Side-chain replacements in a nanobody modelled against an Elizabethkingia regulator

A protein surface that offers tyrosine rings and small side chains beside exposed backbone and basic residues asks a binder to cover nonpolar patches without stranding polar groups. Such a site, a helix and its neighbouring loops on a helix-turn-helix transcriptional regulator from Elizabethkingia, was the target of a 117-residue nanobody. All structures and binding changes were predicted computationally, and none was confirmed by measurement.

Target sequence: MSNIEEPKKDYPVVRRFILAMYYIIATEGYRGKKTLCDITGIDRGTLNHLEKDNFRKLPTEWLTIFVEKYKISAHWLLTGKGKIKEGVYLSPDRIKALLNEAE

Starting nanobody: QVQLVESGGGLVQAGDSLRLSCAASGRDLSYFFMGWFRQAPGKERERVASIITELDKIDYADSVKGRFTISRDNAKRTLYLQMNTLKPEDTAVYYCAAMQLGSPQYWGQGTQVTVSS

In silico complex, binder last:
């Protein structure tokens, strides 16, 4: 209940989605975001905006694609708890650090 | 720009071992992902073994578990794939791949591994 009335500019679900995106690109052997977008139908322009400025809402169908096609954990995506996929665990602070270091 | 160069491929008999190496030329990079892929004639490229550095354990394709071992040196400049108990179905071009977060995936040119029965 603590943050319901006050919109946050920090969207942890979006950050986890972006990390999962790079996880998928790497493990599927894609060359980059363009390939992911071509295969999934995700709009690359919207994805680039989301990555640069994660104040925007994430289309829910993109979450479904990651969960169903790539078997990313829905629980991890939504809560940050548990494993991103079998054999992988990342804390919220670690995720933020890794994404900031990549910049 | 990063170049990845694979070596160690060749023609061997079933049951033999090979060790593939992947050398990164250029500056040292902090990799999120390092891995080996392979592509056999008429098949799609598949992941063989990978390391997500600093984050998780090493993963293997089911078809190579217990036979192949991925590793890297302390300087993180060379990635290895030790391939034991090779089978004809392991015949493929083997590719090294690496990626930093926020960057495209880098690929080597590939090295042919042919396993005769």
């Amino acid at each position: 209940m603590s943050n319901i009335e006050e919109p946050k500019k920090d969207y942890p679900v979006v950050r986890r989605f972006i990390l999962a995106m790079y996880y998928i690109i790497a493990t599927e052997g894609y060359r980059g975001k363009k390939t992911l977008c071509d295969i999934t139908g995700i709009d690359r322009g919207t994805l680039n905006h989301l990555e640069k400025d994660n104040f925007r809402k994430l289309p829910t169908e993109w979450l479904t694609i990651f969960v169903e096609k790539y078997k990313i954990s829905a629980h991890w995506l939504l809560t940050g708890k548990g494993k991103i996929k079998e054999g992988v665990y990342l804390s919220p602070d670690r995720i933020k650090a890794l994404l900031n270091e990549a910049e | 720009q990063v170049q990845l160069v694979e070596s160690g491929g060749g023609l061997v008999q079933a049951g033999d071992s090979l060790r593939l190496s992947c050398a990164a030329s250029g500056r040292d990079l902090s990799y999120f992902f390092m891995g080996w892929f392979r592509q056999a004639p008429g098949k799609e490229r598949e992941r063989v073994a990978s390391i997500i550095t600093e984050l998780d354990k090493i993963d293997y394709a089911d078809s190579v578990k217990g036979r192949f071992t991925i590793s890297r040196d302390n300087a993180k400049r060379t990635l290895y794939l030790q391939m034991n108990t090779l089978k004809p179905e392991d015949t493929a071009v083997y590719y090294c791949a690496a990626m930093q977060l926020g960057s495209p995936q880098y690929w080597g040119q590939g090295t042919q591994v042919t396993v005769s029965s």

Numbering is sequential along each chain rather than by an antibody scheme, and residues belong to the binder unless assigned to the target. Initially, F32 and F33 in CDR1, I52 in CDR2, and M99 and L101 in CDR3 lay against the target helix bearing L19 to T27. Framework F37 and W107 covered target G29, and R47 hydrogen-bonded to the backbone of target T27. Each mutant was made from, and compared with, the best design so far, called the template.

The first mutant combined F to H at position 33 with I to T at position 52. The predicted effect on affinity was strongly detrimental, and no reliable pose emerged. F33 had covered target A26 and T27, and I52 target Y23, so two nonpolar contacts may have suffered from more polar side chains.

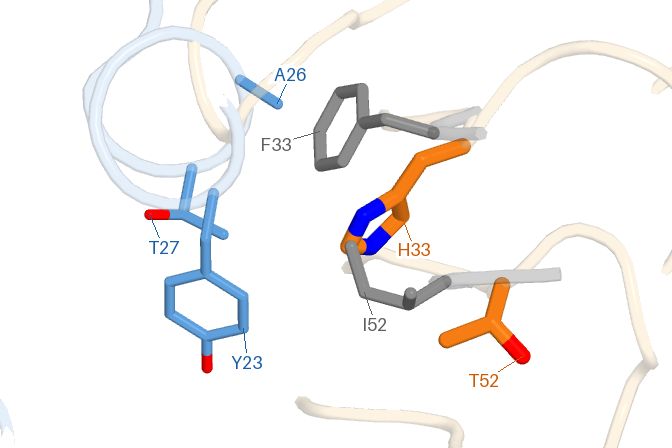
F to H at 33 and I to T at 52, overlaid on the template pose near target Y23, A26 and T27, with old side chains gray, new ones orange and target residues blue. In every panel, a dashed line is a polar contact in that particular model; the text goes by what most predictions agree on, which may be fewer bonds.

With I to Y at position 52 and Q to H at position 105, binding was expected to weaken greatly. The complex could not be modelled with confidence. Q105, in CDR3, had hydrogen-bonded to the backbone of target A26 and Y30, which a rigid histidine might not reach; tyrosine may also have crowded target Y23.

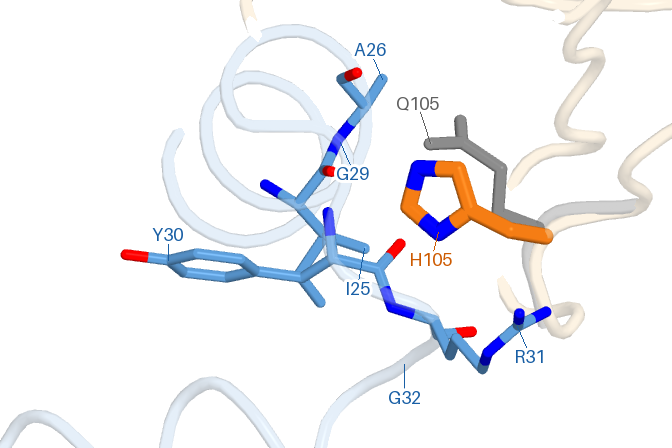
Q to H at 105, overlaid on the template pose near target A26, Y30 and R31.

One would expect the mutant with F to P at position 33 and D to E at position 56 to bind far more weakly than the template. Its placement was uncertain. D56, in CDR2, had no steady contact, making the loss of the ring over target A26 and T27, or proline's backbone constraint, the likelier cause.

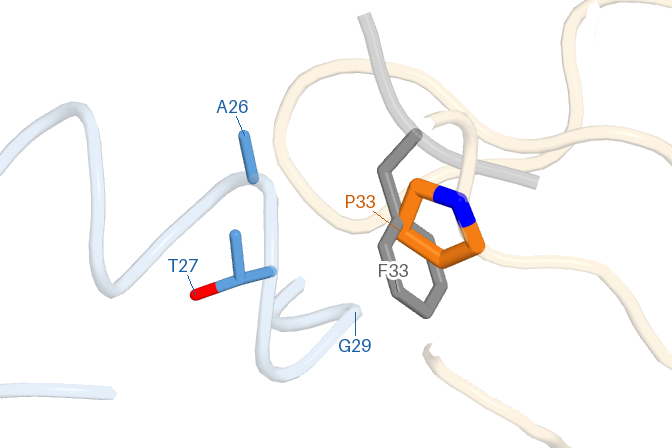
F to P at 33, with target A26, T27 and G29.

Were the binder to take on D to Y at position 59 and Q to W at position 105, the predicted result would be a large loss of binding. No dependable pose was found. D59, in CDR2, had made no lasting contact, whereas tryptophan may have been too bulky for the glutamine's place against the target backbone.

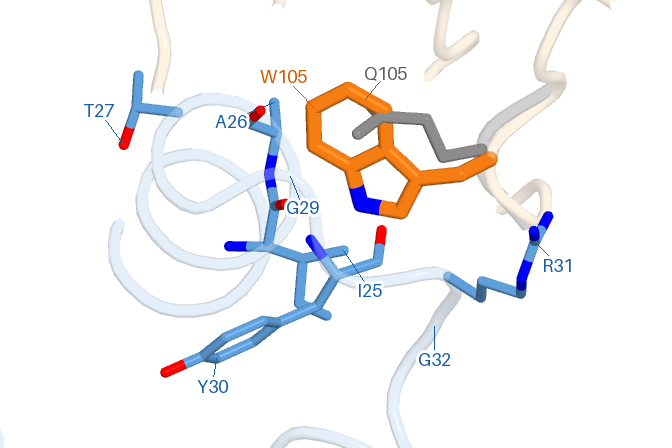
Q to W at 105, overlaid on the template pose near target A26, Y30 and R31.

The computed affinity conferred by F to M at position 33 and G to N at position 102 trailed the template's by far, and the binding mode was unresolved. Methionine kept nonpolar character but lacked the flat ring. G102 had only grazed target Y22, although its flexibility may have served CDR3.

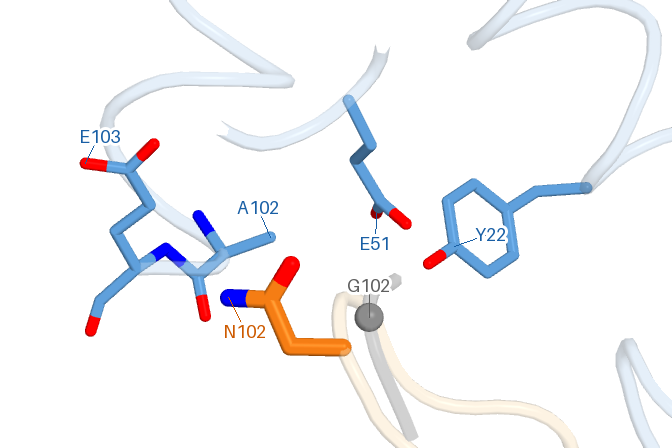
G to N at 102, overlaid on the template pose near target Y22 and E51.

Carrying S to P at position 103 and P to N at position 104, the binder was predicted to bind much worse, with no trustworthy pose. The old residues had merely brushed target Y22 and R31, respectively. Shifting the proline by one place may have reshaped CDR3.

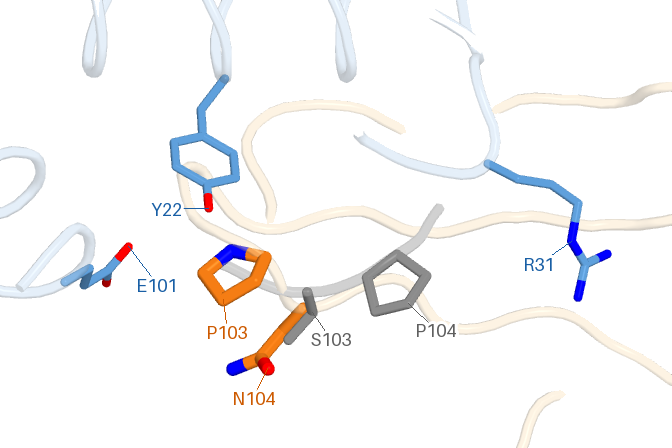
S to P at 103 and P to N at 104, with target Y22, R31 and E101.

For F to L at position 32 with F to I at position 33, the modelled effect on affinity was severely detrimental. The nanobody could not be placed reliably. The two rings had spanned target L19, Y23, A26 and T27, which smaller branched side chains probably covered less well.

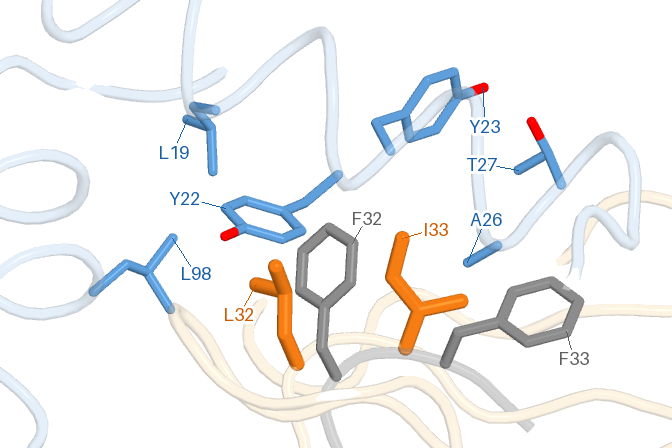
F to L at 32 and F to I at 33, with target L19, Y23, A26 and T27.

When E to L at position 54 and L to I at position 101 were applied, predicted binding persisted about unchanged. CDR2 lost the salt bridge from E54 to target R94, but also a possible repulsion from target E101. I101 kept target Y22 while losing L19 and L98, and Q105 gained a hydrogen bond to the backbone of target I25. These changes may have cancelled, and the template was retained.

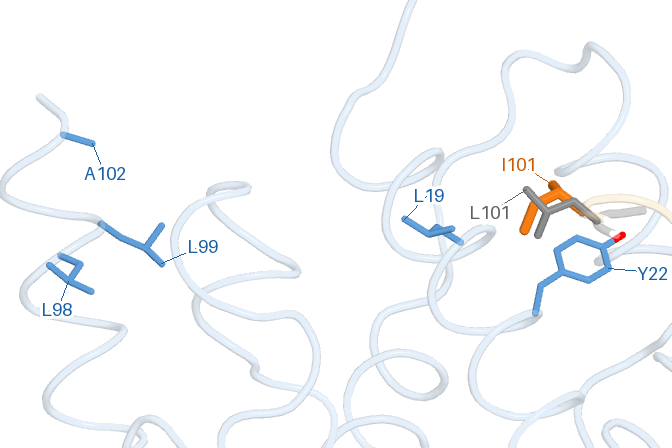
L to I at 101, with target L19, Y22 and L98.

One would expect G to F at position 102 with Q to N at position 105 to leave binding about as tight as before. F102 reached target Y22, E51 and L99, while the shorter N105 kept its bonds to target Y30 and R31 but lost that to A26. Added packing may have offset that loss; neither replacement was kept.

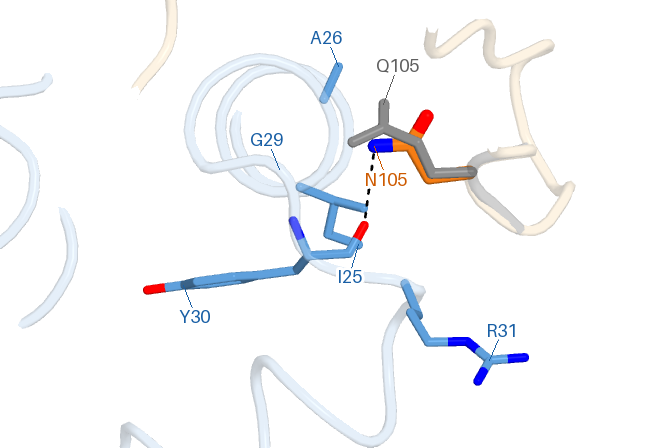
Q to N at 105, with target A26, Y30 and R31.

Were K to D at position 57 and Q to L at position 105 introduced, the predicted result would be improved binding. K57, in CDR2, had scarcely met target G87, whereas D57 lay against target Y23 and hydrogen-bonded to it, as suits a carboxylate beside a tyrosine. L105 traded the glutamine's hydrogen bonds for packing on target A26 and G29, keeping the main-chain bond to target R31. The pose shifted: E54 left target R94, L55 moved from target L90 to I84, and R47 approached the like-charged target K85. Either replacement could have driven the gain, and both entered the template.

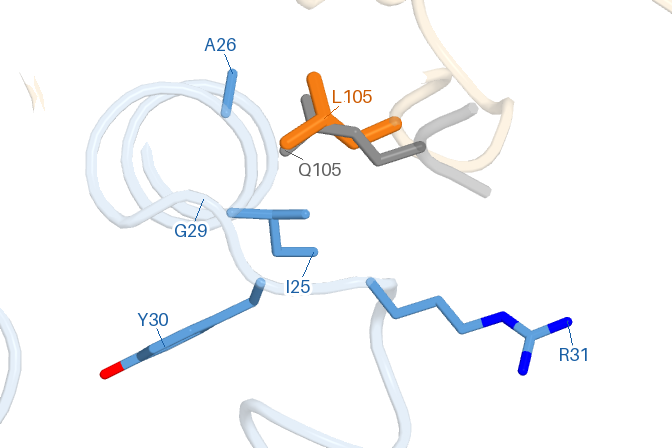
Q to L at 105, with target A26, G29 and R31.

The expected affinity with F to L at position 33 and D to V at position 57 fell far below the new template's, and no credible pose remained. Valine could not make the side-chain hydrogen bond to target Y23, and leucine may have fitted target A26 and T27 poorly.

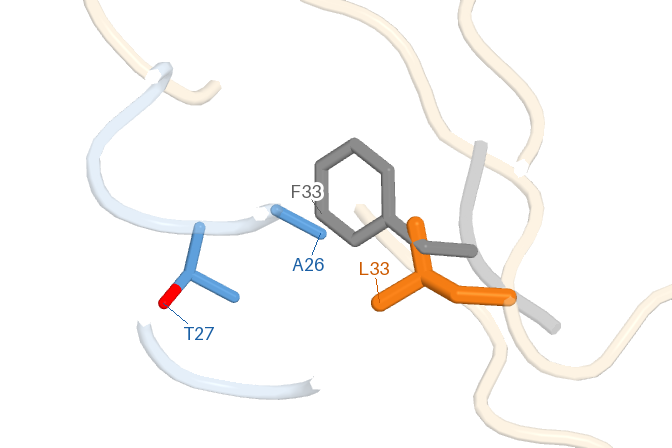
F to L at 33, with target A26 and T27.

Carrying D to N at position 28 and P to N at position 104, the binder was predicted to bind better. Position 28, in CDR1, stayed without steady contact, while N104 lightly touched target R31, G32 and K33, where proline had brushed only R31. L55 gained packing on target Y23 and L105 on target R31, although D57 lost its hydrogen bond. Releasing the proline may have let CDR3 settle, which would point to P103 in the earlier mutant containing N104. Both replacements were carried forward.

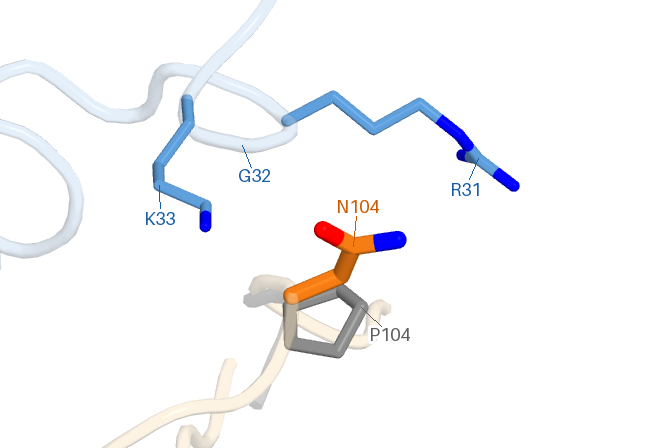
P to N at 104, with target R31, G32 and K33.

For L to T at position 29 with Q to R at position 100, essentially no effect on affinity was expected. Neither the CDR1 nor the CDR3 position engaged the target steadily before or after, and the template stood.

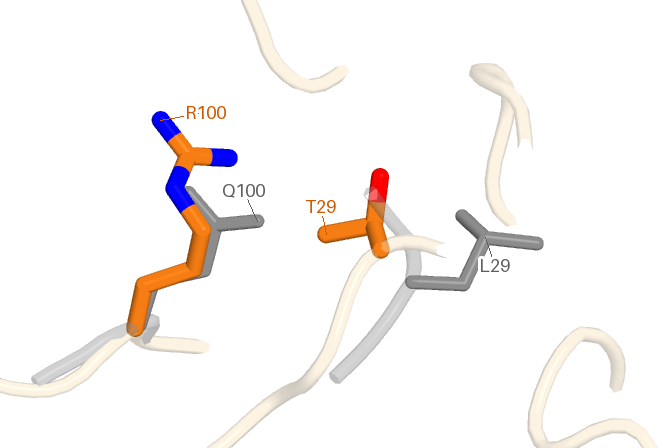
L to T at 29 and Q to R at 100, with the old binder overlaid on the new pose and no target residue near enough to draw.

When L to T at position 29 was paired with M to L at position 99, predicted binding strengthened. In the template, M99 had touched target Y22 and A26; L99 also reached target I25, though L105 lost its packing on target R31. Since T29 remained out of contact and had appeared in a neutral mutant, a better fit of branched leucine to the helix was the likelier explanation. Both joined the template.

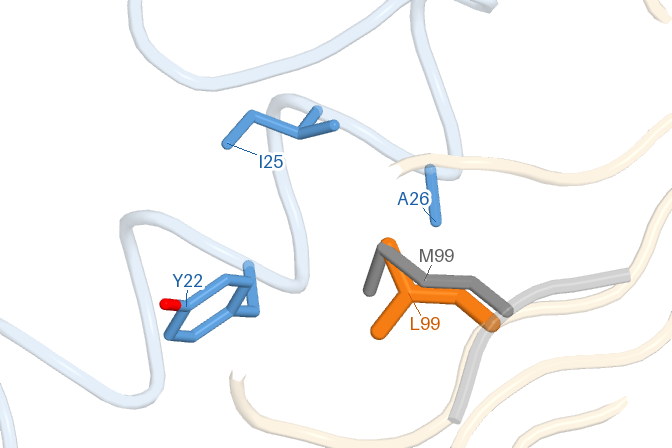
M to L at 99, with target Y22, I25 and A26.

One would expect D to R at position 57 with G to N at position 102 to give far weaker binding. No pose was convincing. D57 had regained its hydrogen bond to target Y23 in this template, and arginine reversed its charge near target lysines. G102 had only skimmed target Y22 and E51, and its share was unclear.

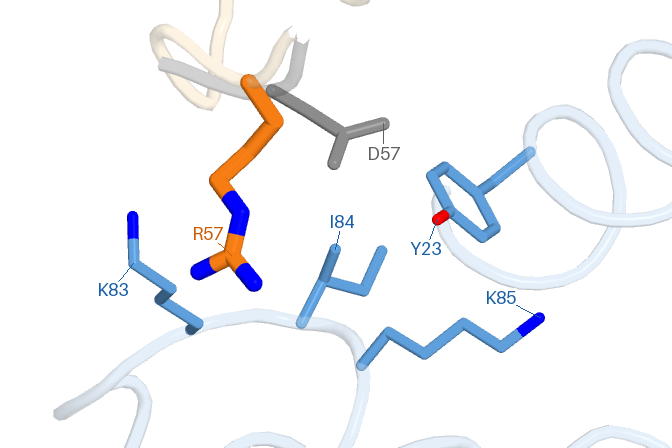
D to R at 57, overlaid on the template pose near target Y23, K83 and K85.

Were the binder given D to Y at position 57 and G to P at position 102, a large loss of binding would be expected. The docked arrangement was again uncertain. A bulky ring replaced the small acceptor beside target Y23, and proline may have strained CDR3.

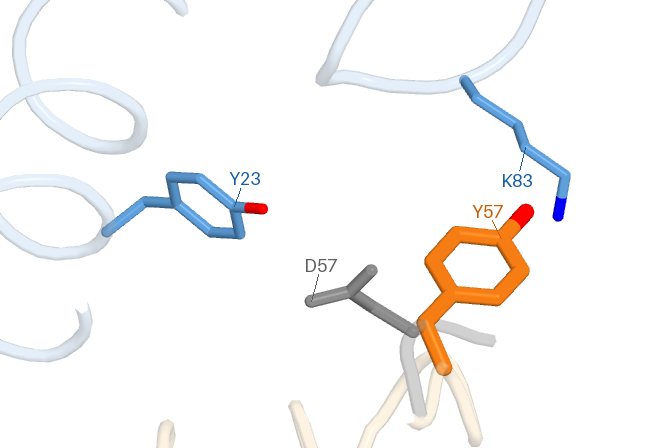
D to Y at 57, overlaid on the template pose near target Y23 and K83.

The modelled affinity conferred by L to Q at position 55 and L to V at position 105 lagged far behind the template's. Polar Q55 gave up target Y23 and I84. The shorter V105 touched only target I25, losing A26, G29 and the main-chain bond to R31, and L99 lost target I25. New contacts from F37 to target T27 and from the G102 backbone to target Y22 apparently did not compensate.

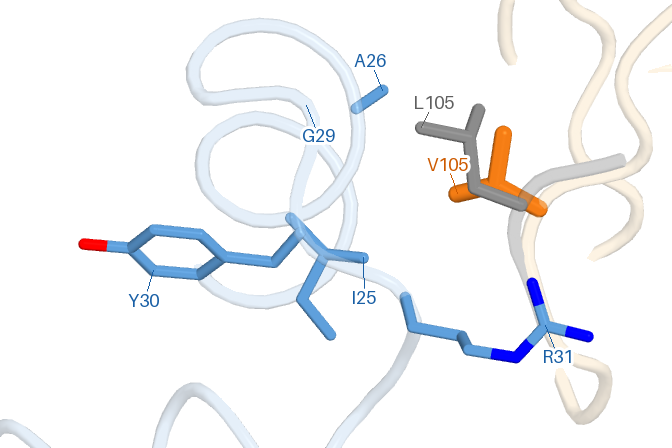
L to V at 105, with target I25, A26, G29 and R31.

Carrying F to V at position 33 and G to S at position 102, the binder was predicted to bind much worse, without a well-defined pose. Valine was probably too small to cover target A26 and T27, though serine may also have disturbed CDR3 near target Y22.

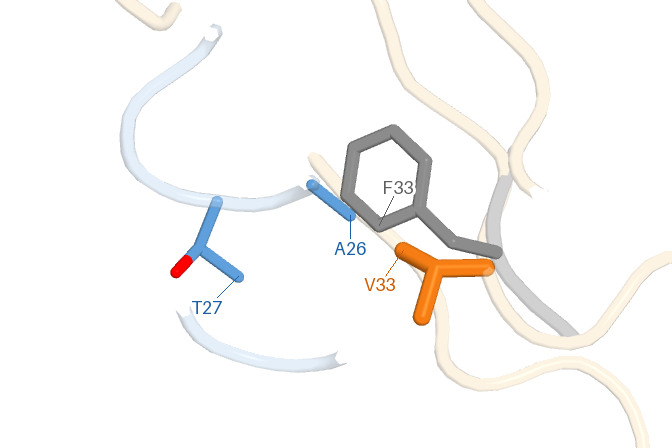
F to V at 33, with target A26 and T27.

The best design therefore carried N28, T29, D57, L99, N104 and L105. It was predicted to bind far better than the starting nanobody, with moderate confidence in the modelled interface.

Final nanobody: QVQLVESGGGLVQAGDSLRLSCAASGRNTSYFFMGWFRQAPGKERERVASIITELDDIDYADSVKGRFTISRDNAKRTLYLQMNTLKPEDTAVYYCAALQLGSNLYWGQGTQVTVSS

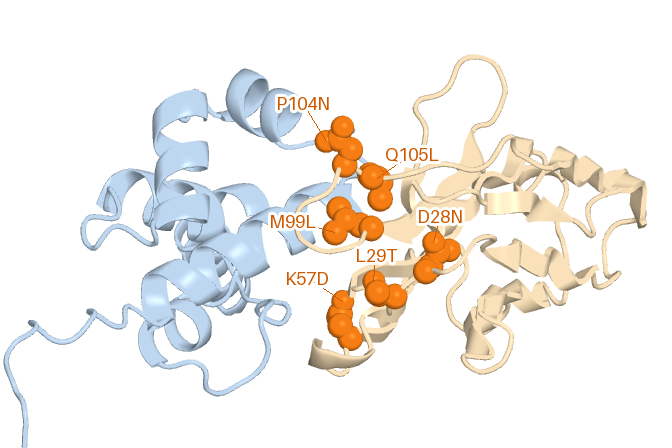
The final complex, with the target pale blue, the binder pale orange and side chains differing from the start as orange spheres.

The predictions favored broad nonpolar coverage of the target helix: F32 on L19, Y22 and Y23, F33 on A26 and T27, I52 and L55 on Y23, and L99 and L101 around Y22. They also favored a small acidic residue at 57 facing target Y23, and leucine at 105 covering target A26 and G29 with its backbone bonded to R31, supported by N104. Framework F37, R47 and W107 completed the interface at target T27 and G29, whereas the salt bridge to target R94 appeared dispensable. Every mutant that replaced F33 or D57 fared much worse, as did those with a polar residue at 55, proline at 103, N, P or S at 102, or H, W or V at 105. Because replacements always came in pairs, these are choices to avoid by inference, with the repeated losses at position 33 giving the strongest case.